Biochemist: The target is a ubiquitin-like protease family profile domain-containing protein from Phytophthora.

Target sequence: MNMFSAFKSKVGETIVQFDDLTRFAGEMWLSDGCVFVSTLILADSWTRKNHHGRITSVHVVDPVFLEFGDPNDRKRMIDSSGVLSRVVDTRVILVPVYIDVDIKHWCAAVIDMGSKIIWIYDPKTREDYLDVVETIMKEKIVPLVDKECVLTIRRCSAWHQTDGYNCGVLVVKWFEAFLNVATNTKLGEDLTELTPEQISVEDLNESGYKMFQSVFMDVSTG

Starting minibinder: RRKKRKKKMDEEEEEEFMKKIMDVFDDIYDLVMQINEDTSEEEKEEIEEQIEKKLEELVKKFGDFAGDDNDDVLPFLDVFAVYILMFLPRKRR

Predicted structure:
Amino acid sequence: MNMFSAFKSKVGETIVQFDDLTRFAGEMWLSDGCVFVSTLILADSWTRKNHHGRITSVHVVDPVFLEFGDPNDRKRMIDSSGVLSRVVDTRVILVPVYIDVDIKHWCAAVIDMGSKIIWIYDPKTREDYLDVVETIMKEKIVPLVDKECVLTIRRCSAWHQTDGYNCGVLVVKWFEAFLNVATNTKLGEDLTELTPEQISVEDLNESGYKMFQSVFMDVSTG
Amino acid sequence: RRKKRKKKMDEEEEEEFMKKIMDVFDDIYDLVMQINEDTSEEEKEEIEEQIEKKLEELVKKFGDFAGDDNDDVLPFLDVFAVYILMFLPRKRR
């Protein structure tokens, strides 16, 4: 058994480690790689399905870029990725946001260029966590994408996490739910609440398994 | 010594093969999820025997797919094996 193997993600053209893949199992927090590749698979699938709504292009910010301490290094890495270049009204940008306030935790932001809103979400539904996400977005992302200062940050209430480990799964599911609802609504509709269906911990665990299958398929065919 | 190469699959055949693999993954996942703190030792042993049979099926399917290039697929089997082991109940302490 070789636990040091690394695999290439087809959708992301990036390396996924053995440890990244195994974090989908049990009661483990998803790593940066897990959340990023899972979100890329969602974004790629969305783009390929030729949806008939107002959102026609979905990009993903690698959460590791938000962890660079030097602002110049962070800007250079984000610029070189191209994820924030040539932003258009039909584009949504998915931003998984890792925070470490009192615990290590996954939150999320969505930049909706059509509505001019940045929606932020915390699976634990904590205002202090959302304060940190808002600060991260204002300091690290907004200057790169909103030079005309037209984007407004708003909070989205959605599924509440009742376990200790599924925040990463919920972030990816929230991205999918956001895309489904936002693409079918009029511009400017209020998306302050977004809970299309109740979800149990058992359903979340199964969602994590399906995400594992998707990432496994992407690295095995690649 | 001439290496006999099994047929090389096109993209459609590879996708169909992986779908069949995912069906076996689903079977194993469902079996693993039947094991919990309320499961008797006799039930657990029976379920674990079924899991072992399904894992043997996976090894065989990957072996048939890889032919002479087993080294290319072994890392993927290792990932799934570790994934499944992380769901199994811990040994009694």

Structural biologist: Every structure and outcome here is a computed view of the interface, not a laboratory measurement.

Biochemist: Take Pro75→Val + Tyr83→Ala, in the binder's third helix. Pro75 touches target Phe7, and Tyr83 lies against Phe24, Ala25, Tyr209 and Phe212. Could these substitutions cost the binder some grip?

Structural biologist: Yes, the predicted grip loosens greatly, and no reliable pose emerges. Losing the tyrosine ring probably leaves a hole in the interface, though valine may contribute. The starting design remains the reference, our best so far.

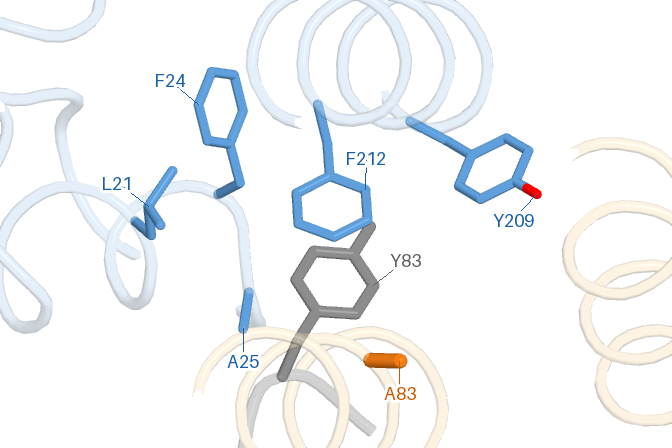
Tyr83→Ala near target Phe24, Tyr209 and Phe212, with the old side chain gray, the new one orange and target residues blue. These views use one predicted model apiece and draw its polar contacts as dashes; only those that persist from model to model count as bonds in the text.

Biochemist: Binder Val82 contacts target Met1, Phe18 and Thr22, while Pro89 has no steady partner. Will the target be bound less tightly after Val82→Thr + Pro89→Ala?

Structural biologist: No, more tightly in the prediction, so this becomes the reference. Thr82 keeps Phe18 and Thr22, Ala89 stays clear, and binder Arg90 gains a hydrogen bond to the backbone of target Ala25. Removing proline may steady the helix, but either substitution could be responsible.

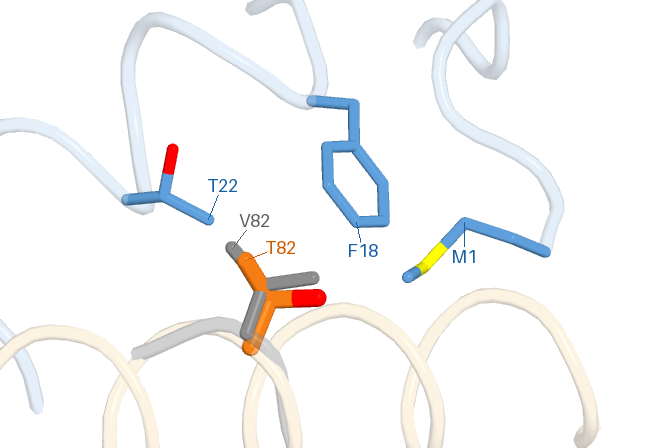
Val82→Thr beside target Met1, Phe18 and Thr22.

Biochemist: Binder Pro75 and Phe76 both touch target Phe7, and Phe76 also meets Phe216, Val219 and Ser220. Does the Pro75→Asp + Phe76→Tyr variant bind more tightly than the reference?

Structural biologist: No, predicted binding is far weaker. Asp75 hydrogen-bonds to target Ser5 and Tyr76 to the backbone of Val219, but those bonds may not repay the cost of stripping water from polar groups on a greasy patch.

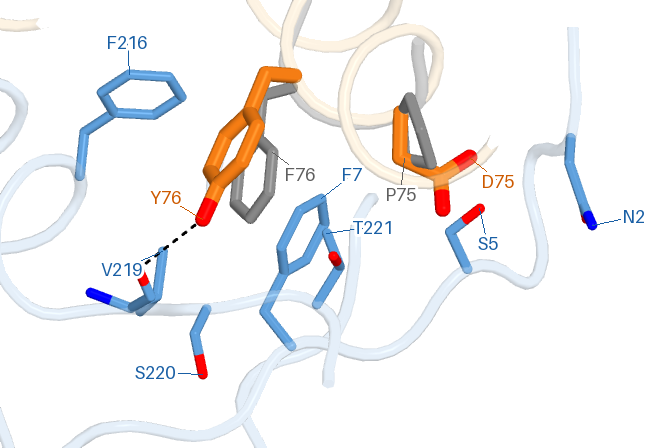
Pro75→Asp + Phe76→Tyr near target Ser5, Phe7, Phe216 and Val219.

Biochemist: Could Phe76→Met + Met86→Tyr loosen the grip? Phe76 covers that same patch, and binder Met86 touches target Thr22.

Structural biologist: No, the modelled grip stays about as before, and the reference stands. Met76 retains target Phe7, Phe216 and Val219, while Tyr86 reaches Thr22 and Ala25. A flexible hydrophobic chain may substitute for the ring, unless the two effects cancel.

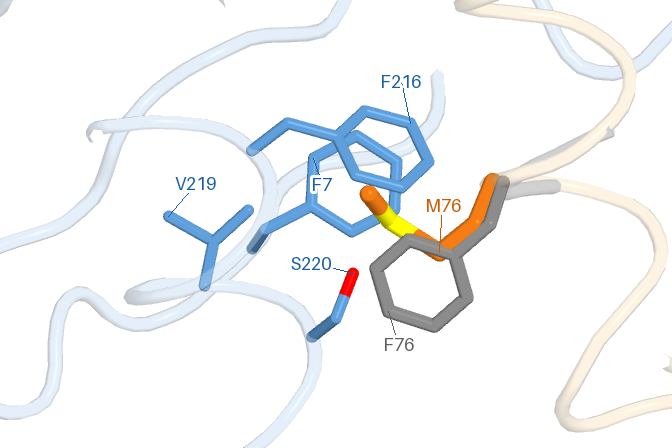
Phe76→Met among target Phe7, Phe216, Val219 and Ser220.

Biochemist: Tyr29, in the binder's first helix, rests on target Tyr209. Binder Asp78 hydrogen-bonds to target Asn2 and touches Phe18. Is the target held less tightly after Tyr29→Arg + Asp78→Asn?

Structural biologist: Yes, much less tightly in the model. Arg29 still touches Tyr209 and forms a salt bridge with target Glu206, while Asn78 loses the bonds to Asn2. An exposed charge pair may be a poor trade for an aromatic ring, though either substitution could be the cause.

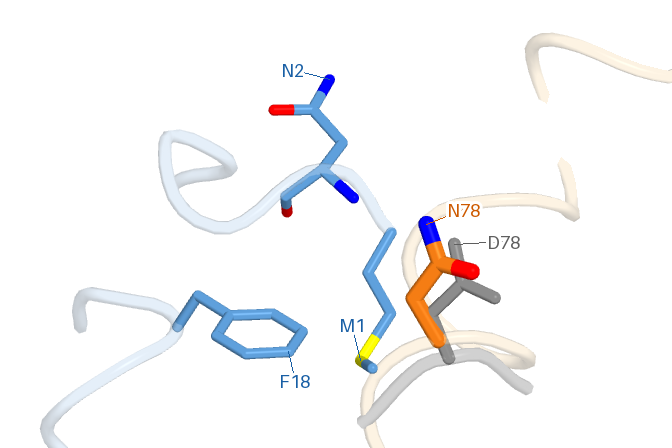
Asp78→Asn beside target Met1, Asn2 and Phe18.

Biochemist: Does Met22→Leu + Phe76→Ser bind more tightly? Binder Met22 lies against target Gln213 and Phe216, and Phe76 shares Phe216.

Structural biologist: No, computed binding is much weaker. Leu22 exchanges Phe216 for target Met217. Ser76 hydrogen-bonds to Ser220 but abandons Phe7 and Val219, so the pair probably leaves this hydrophobic surface underfilled.

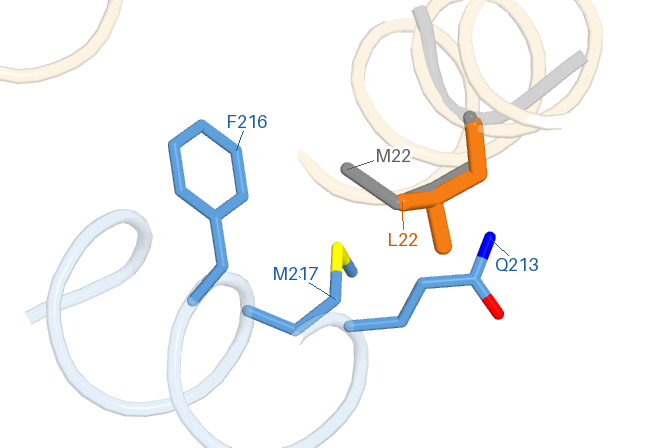
Met22→Leu near target Gln213, Phe216 and Met217.

Biochemist: Could Tyr29→Asn + Met86→His cost some grip? The old side chains touch target Tyr209 and Thr22, respectively.

Structural biologist: Yes, the predicted loss is large, with no dependable placement of the binder. Small, polar asparagine probably covers Tyr209 poorly, but histidine's share is unknown.

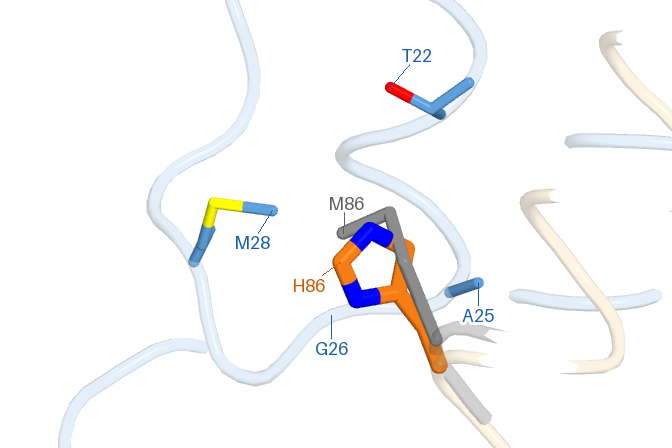
Met86→His near target Thr22, Ala25 and Met28.

Biochemist: Binder Met18 packs against target Phe216 and Met217, Asp78 bonds to Asn2, and Met86 touches Thr22. Will binding be less tight after Met18→Ser + Asp78→Tyr + Met86→Thr?

Structural biologist: Yes, it is predicted to be less tight. Ser18 only grazes target Met217 and Thr221, Tyr78 trades the Asn2 bonds for contact with Met3, and Thr86 shifts to Ala25. Binder Met22 also leaves Phe216, so reduced cover there is one plausible cause.

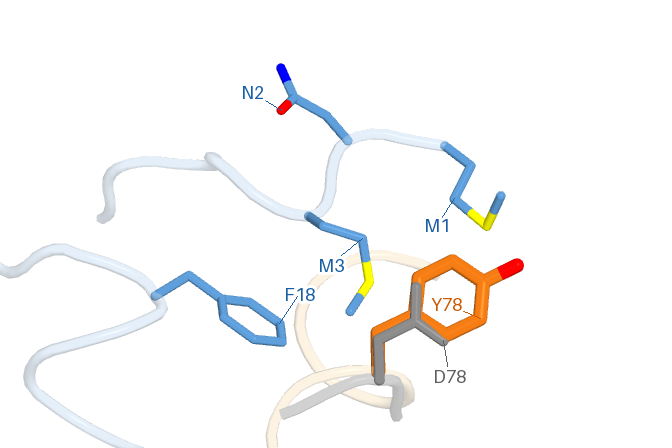
Asp78→Tyr beside target Asn2, Met3 and Phe18.

Biochemist: What about Tyr29→Phe alone, where the binder rests on target Tyr209? Does that variant bind more tightly?

Structural biologist: Yes, it is predicted to, and it becomes the reference. Phe29 keeps Tyr209 and adds target Glu206, while binder Phe87 gains Asn205. The ring appears to be the useful part, and dropping the hydroxyl may let it settle more snugly.

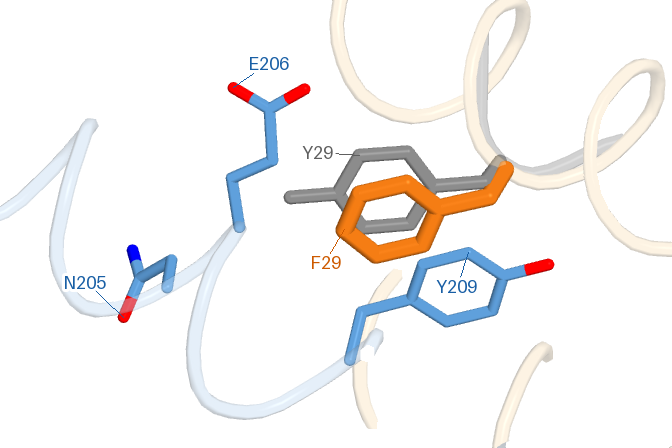
Tyr29→Phe near target Asn205, Glu206 and Tyr209.

Biochemist: Binder Asp26 hydrogen-bonds to target Tyr209 and Gln213. Binder Glu14 just brushes Ser220 and Thr221, as Leu74 does Asn2. Could Glu14→Gln + Asp26→Gly + Leu74→Ile weaken the hold?

Structural biologist: Yes, the computed hold weakens sharply, and the pose becomes uncertain. Glycine is my main suspect, since it removes the bonding side chain and tends to destabilize helices.

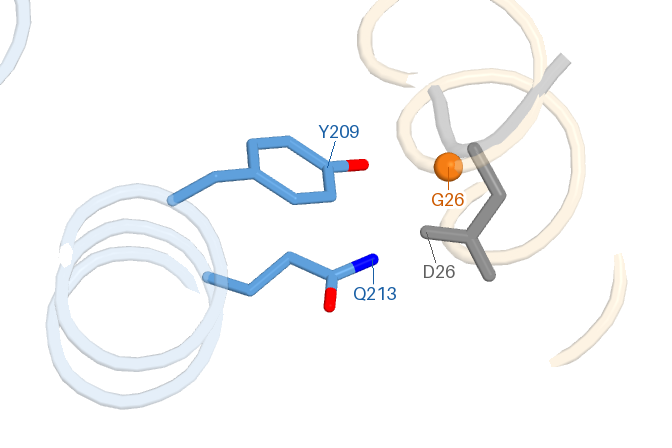
An overlay showing Asp26→Gly with target Tyr209 and Gln213.

Biochemist: Binder Val79 nestles among target Phe7, Phe18, Leu21, Phe212 and Phe216, and Met86 now touches Thr22 and Ala25. Will the target be bound less tightly after Val79→Leu + Met86→Lys?

Structural biologist: No, more tightly by prediction, and both carry into the reference. Leu79 keeps those neighbors except Phe7. Lys86 adds a salt bridge to target Asp19 and a hydrogen bond to Thr22. Leucine may fill the pocket better while lysine suits its polar rim, but their contributions can't be separated.

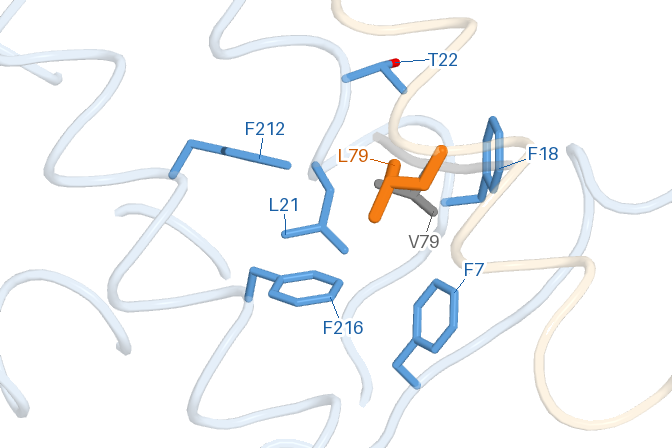
Val79→Leu among target Phe18, Leu21, Phe212 and Phe216.

Biochemist: Does Pro75→Glu + Leu79→Ile improve on that? Binder Pro75 touches target Asn2 and Phe7, and Leu79 occupies the pocket.

Structural biologist: No, modelled binding is far weaker. Glu75 keeps only Phe7, while Ile79 retains the pocket contacts and adds Phe7, so contacts explain little. Valine, aspartate and glutamate at 75 all accompany large losses, suggesting that proline's rigid shape matters.

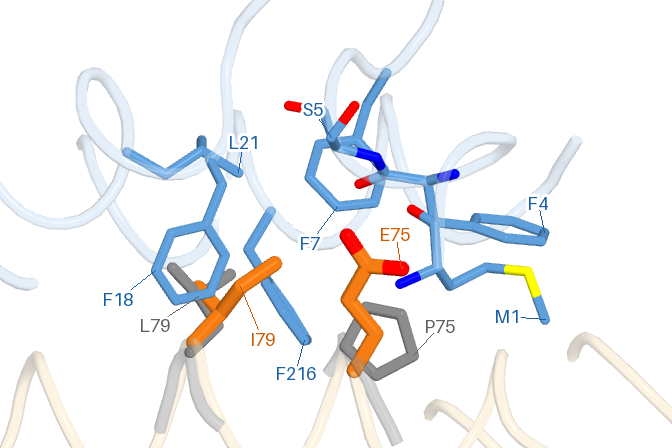
Pro75→Glu + Leu79→Ile near target Phe7, Phe18, Leu21 and Phe216.

Biochemist: Binder Thr82 touches target Phe18 and Thr22. Binder Arg90 lies along target Ala25, Gly26, Glu27 and Tyr165, bonding to Asn205 and the Gly26 backbone. Could Thr82→Asn + Arg90→Tyr cost some grip?

Structural biologist: Yes, a great deal in the prediction. Asn82 merely skims Ala25. Tyr90 bonds to Tyr165 and touches Val201, but leaves the loop at Gly26. Both the lost packing and the loss of arginine's hydrogen bonds probably count.

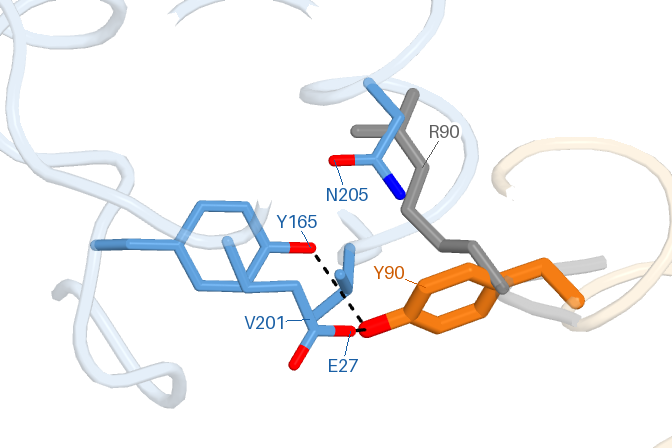
An overlay showing Arg90→Tyr with target Glu27, Tyr165, Val201 and Asn205.

Biochemist: Will binding be less tight after Asp26→Ala + Arg90→Gln? Binder Asp26 bonds to target Tyr209 and Gln213, and Arg90 to Gly26 and Asn205.

Structural biologist: Yes, far less tight as computed, without a trustworthy pose. Alanine favors helices but has no side-chain hydrogen bonds, and glutamine lacks arginine's reach and charge, so two polar anchors may be compromised together.

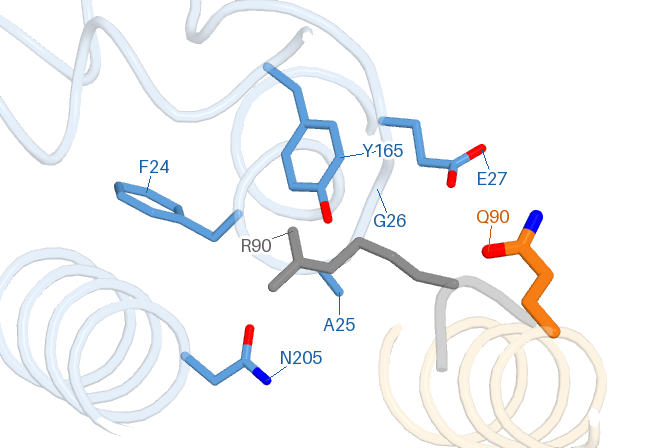
An overlay showing Arg90→Gln with target Gly26, Glu27, Tyr165 and Asn205.

Biochemist: Binder Met22 contacts target Gln213, Phe216 and Met217, one helical turn from Asp26 and its bonds. Does Met22→Ile + Asp26→Thr bind more tightly?

Structural biologist: No, predicted binding is much weaker, with no clear docking position. Both new side chains branch close to the backbone, which may strain the helix, and threonine probably cannot reproduce aspartate's bonds.

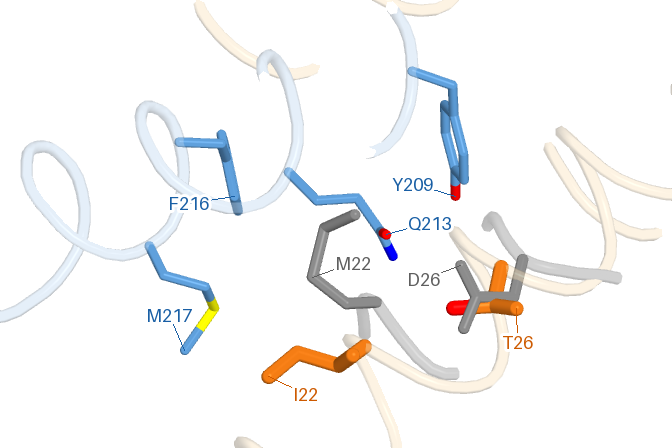
An overlay showing Met22→Ile + Asp26→Thr with target Tyr209, Gln213, Phe216 and Met217.

Biochemist: Binder Phe25 packs against target Tyr209 and Phe212, and Lys86 engages Asp19, Thr22 and Ala25. Could Phe25→Ile + Lys86→His loosen the grip?

Structural biologist: Yes, the modelled grip loosens severely, and the placement is unreliable. Isoleucine gives up aromatic packing, and histidine is shorter than lysine and mostly uncharged. Either could explain it.

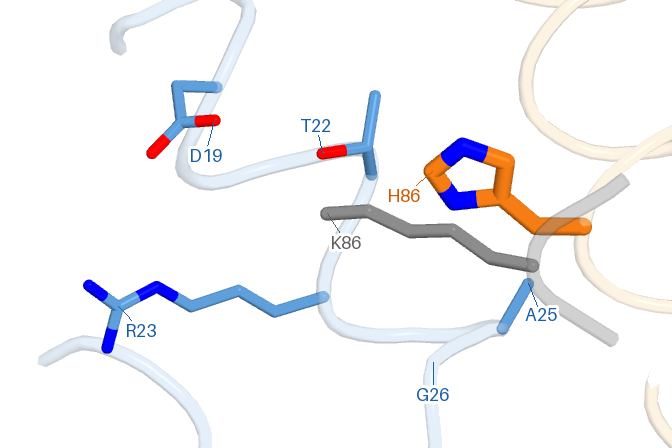
Lys86→His near target Asp19, Thr22 and Ala25.

Biochemist: Gln50, in the binder's second helix, has no lasting target contact. Binder Asp78 bonds to target Asn2 and touches Phe18, and Phe80 meets Phe212 and Phe216. Is the target held less tightly after Gln50→Arg + Asp78→Asn + Phe80→Leu?

Structural biologist: No, more tightly in the prediction, making this the reference. Arg50 stays clear, Asn78 only brushes Phe18, and Leu80 keeps both partners. Binder Phe76 regains target Val219 and Leu79 regains Phe7, so the smaller leucine may let its neighbors settle, though no substitution is isolated. Asn78 being tolerated here also points toward Arg29 as the earlier problem.

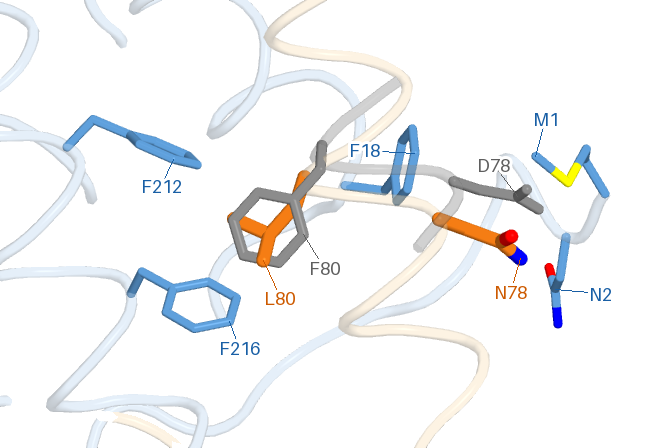
Asp78→Asn + Phe80→Leu near target Asn2, Phe18, Phe212 and Phe216.

Biochemist: Which design is best overall?

Structural biologist: That one, with a confidently modelled interface and far stronger predicted binding than the start. It carries Tyr29→Phe + Gln50→Arg + Asp78→Asn + Val79→Leu + Phe80→Leu + Val82→Thr + Met86→Lys + Pro89→Ala.

Final sequence: RRKKRKKKMDEEEEEEFMKKIMDVFDDIFDLVMQINEDTSEEEKEEIEERIEKKLEELVKKFGDFAGDDNDDVLPFLNLLATYILKFLARKRR

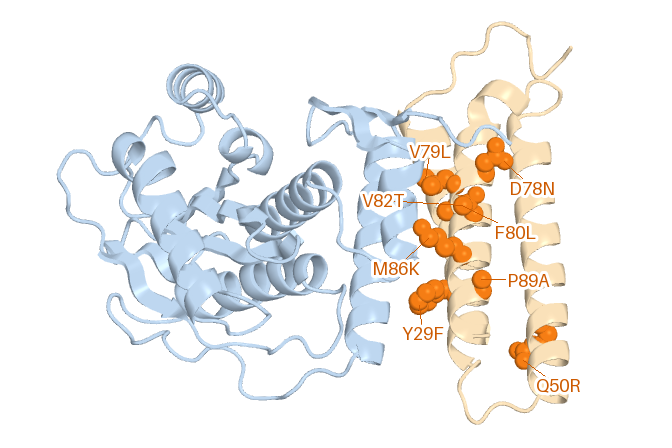
The final complex, with the target pale blue, the binder pale orange and side chains that differ from the start as orange spheres.

Biochemist: What does this target want from a binder?

Structural biologist: The predictions favor hydrophobic cover from two helices over target Phe7, Phe18, Tyr209, Phe212 and Phe216. The binder's first helix supplies methionines at 18 and 22 and phenylalanines at 25 and 29. Its third supplies Pro75, a large nonpolar residue at 76, leucines at 79 and 80, a compact Thr82 and aromatic Tyr83.

Around that core, they favor binder Asp26 bonding to target Tyr209 and Gln213, with long, positively charged Lys86 and Arg90 reaching the stretch from target Thr22 to Glu27. They disfavor replacing Pro75, Asp26 or Arg90, shrinking Met18 or Tyr83, and placing polar side chains at 29 or 76, even when a new hydrogen bond or salt bridge forms. Only Tyr29→Phe is assessed alone, so the other preferences are inferences from combined substitutions.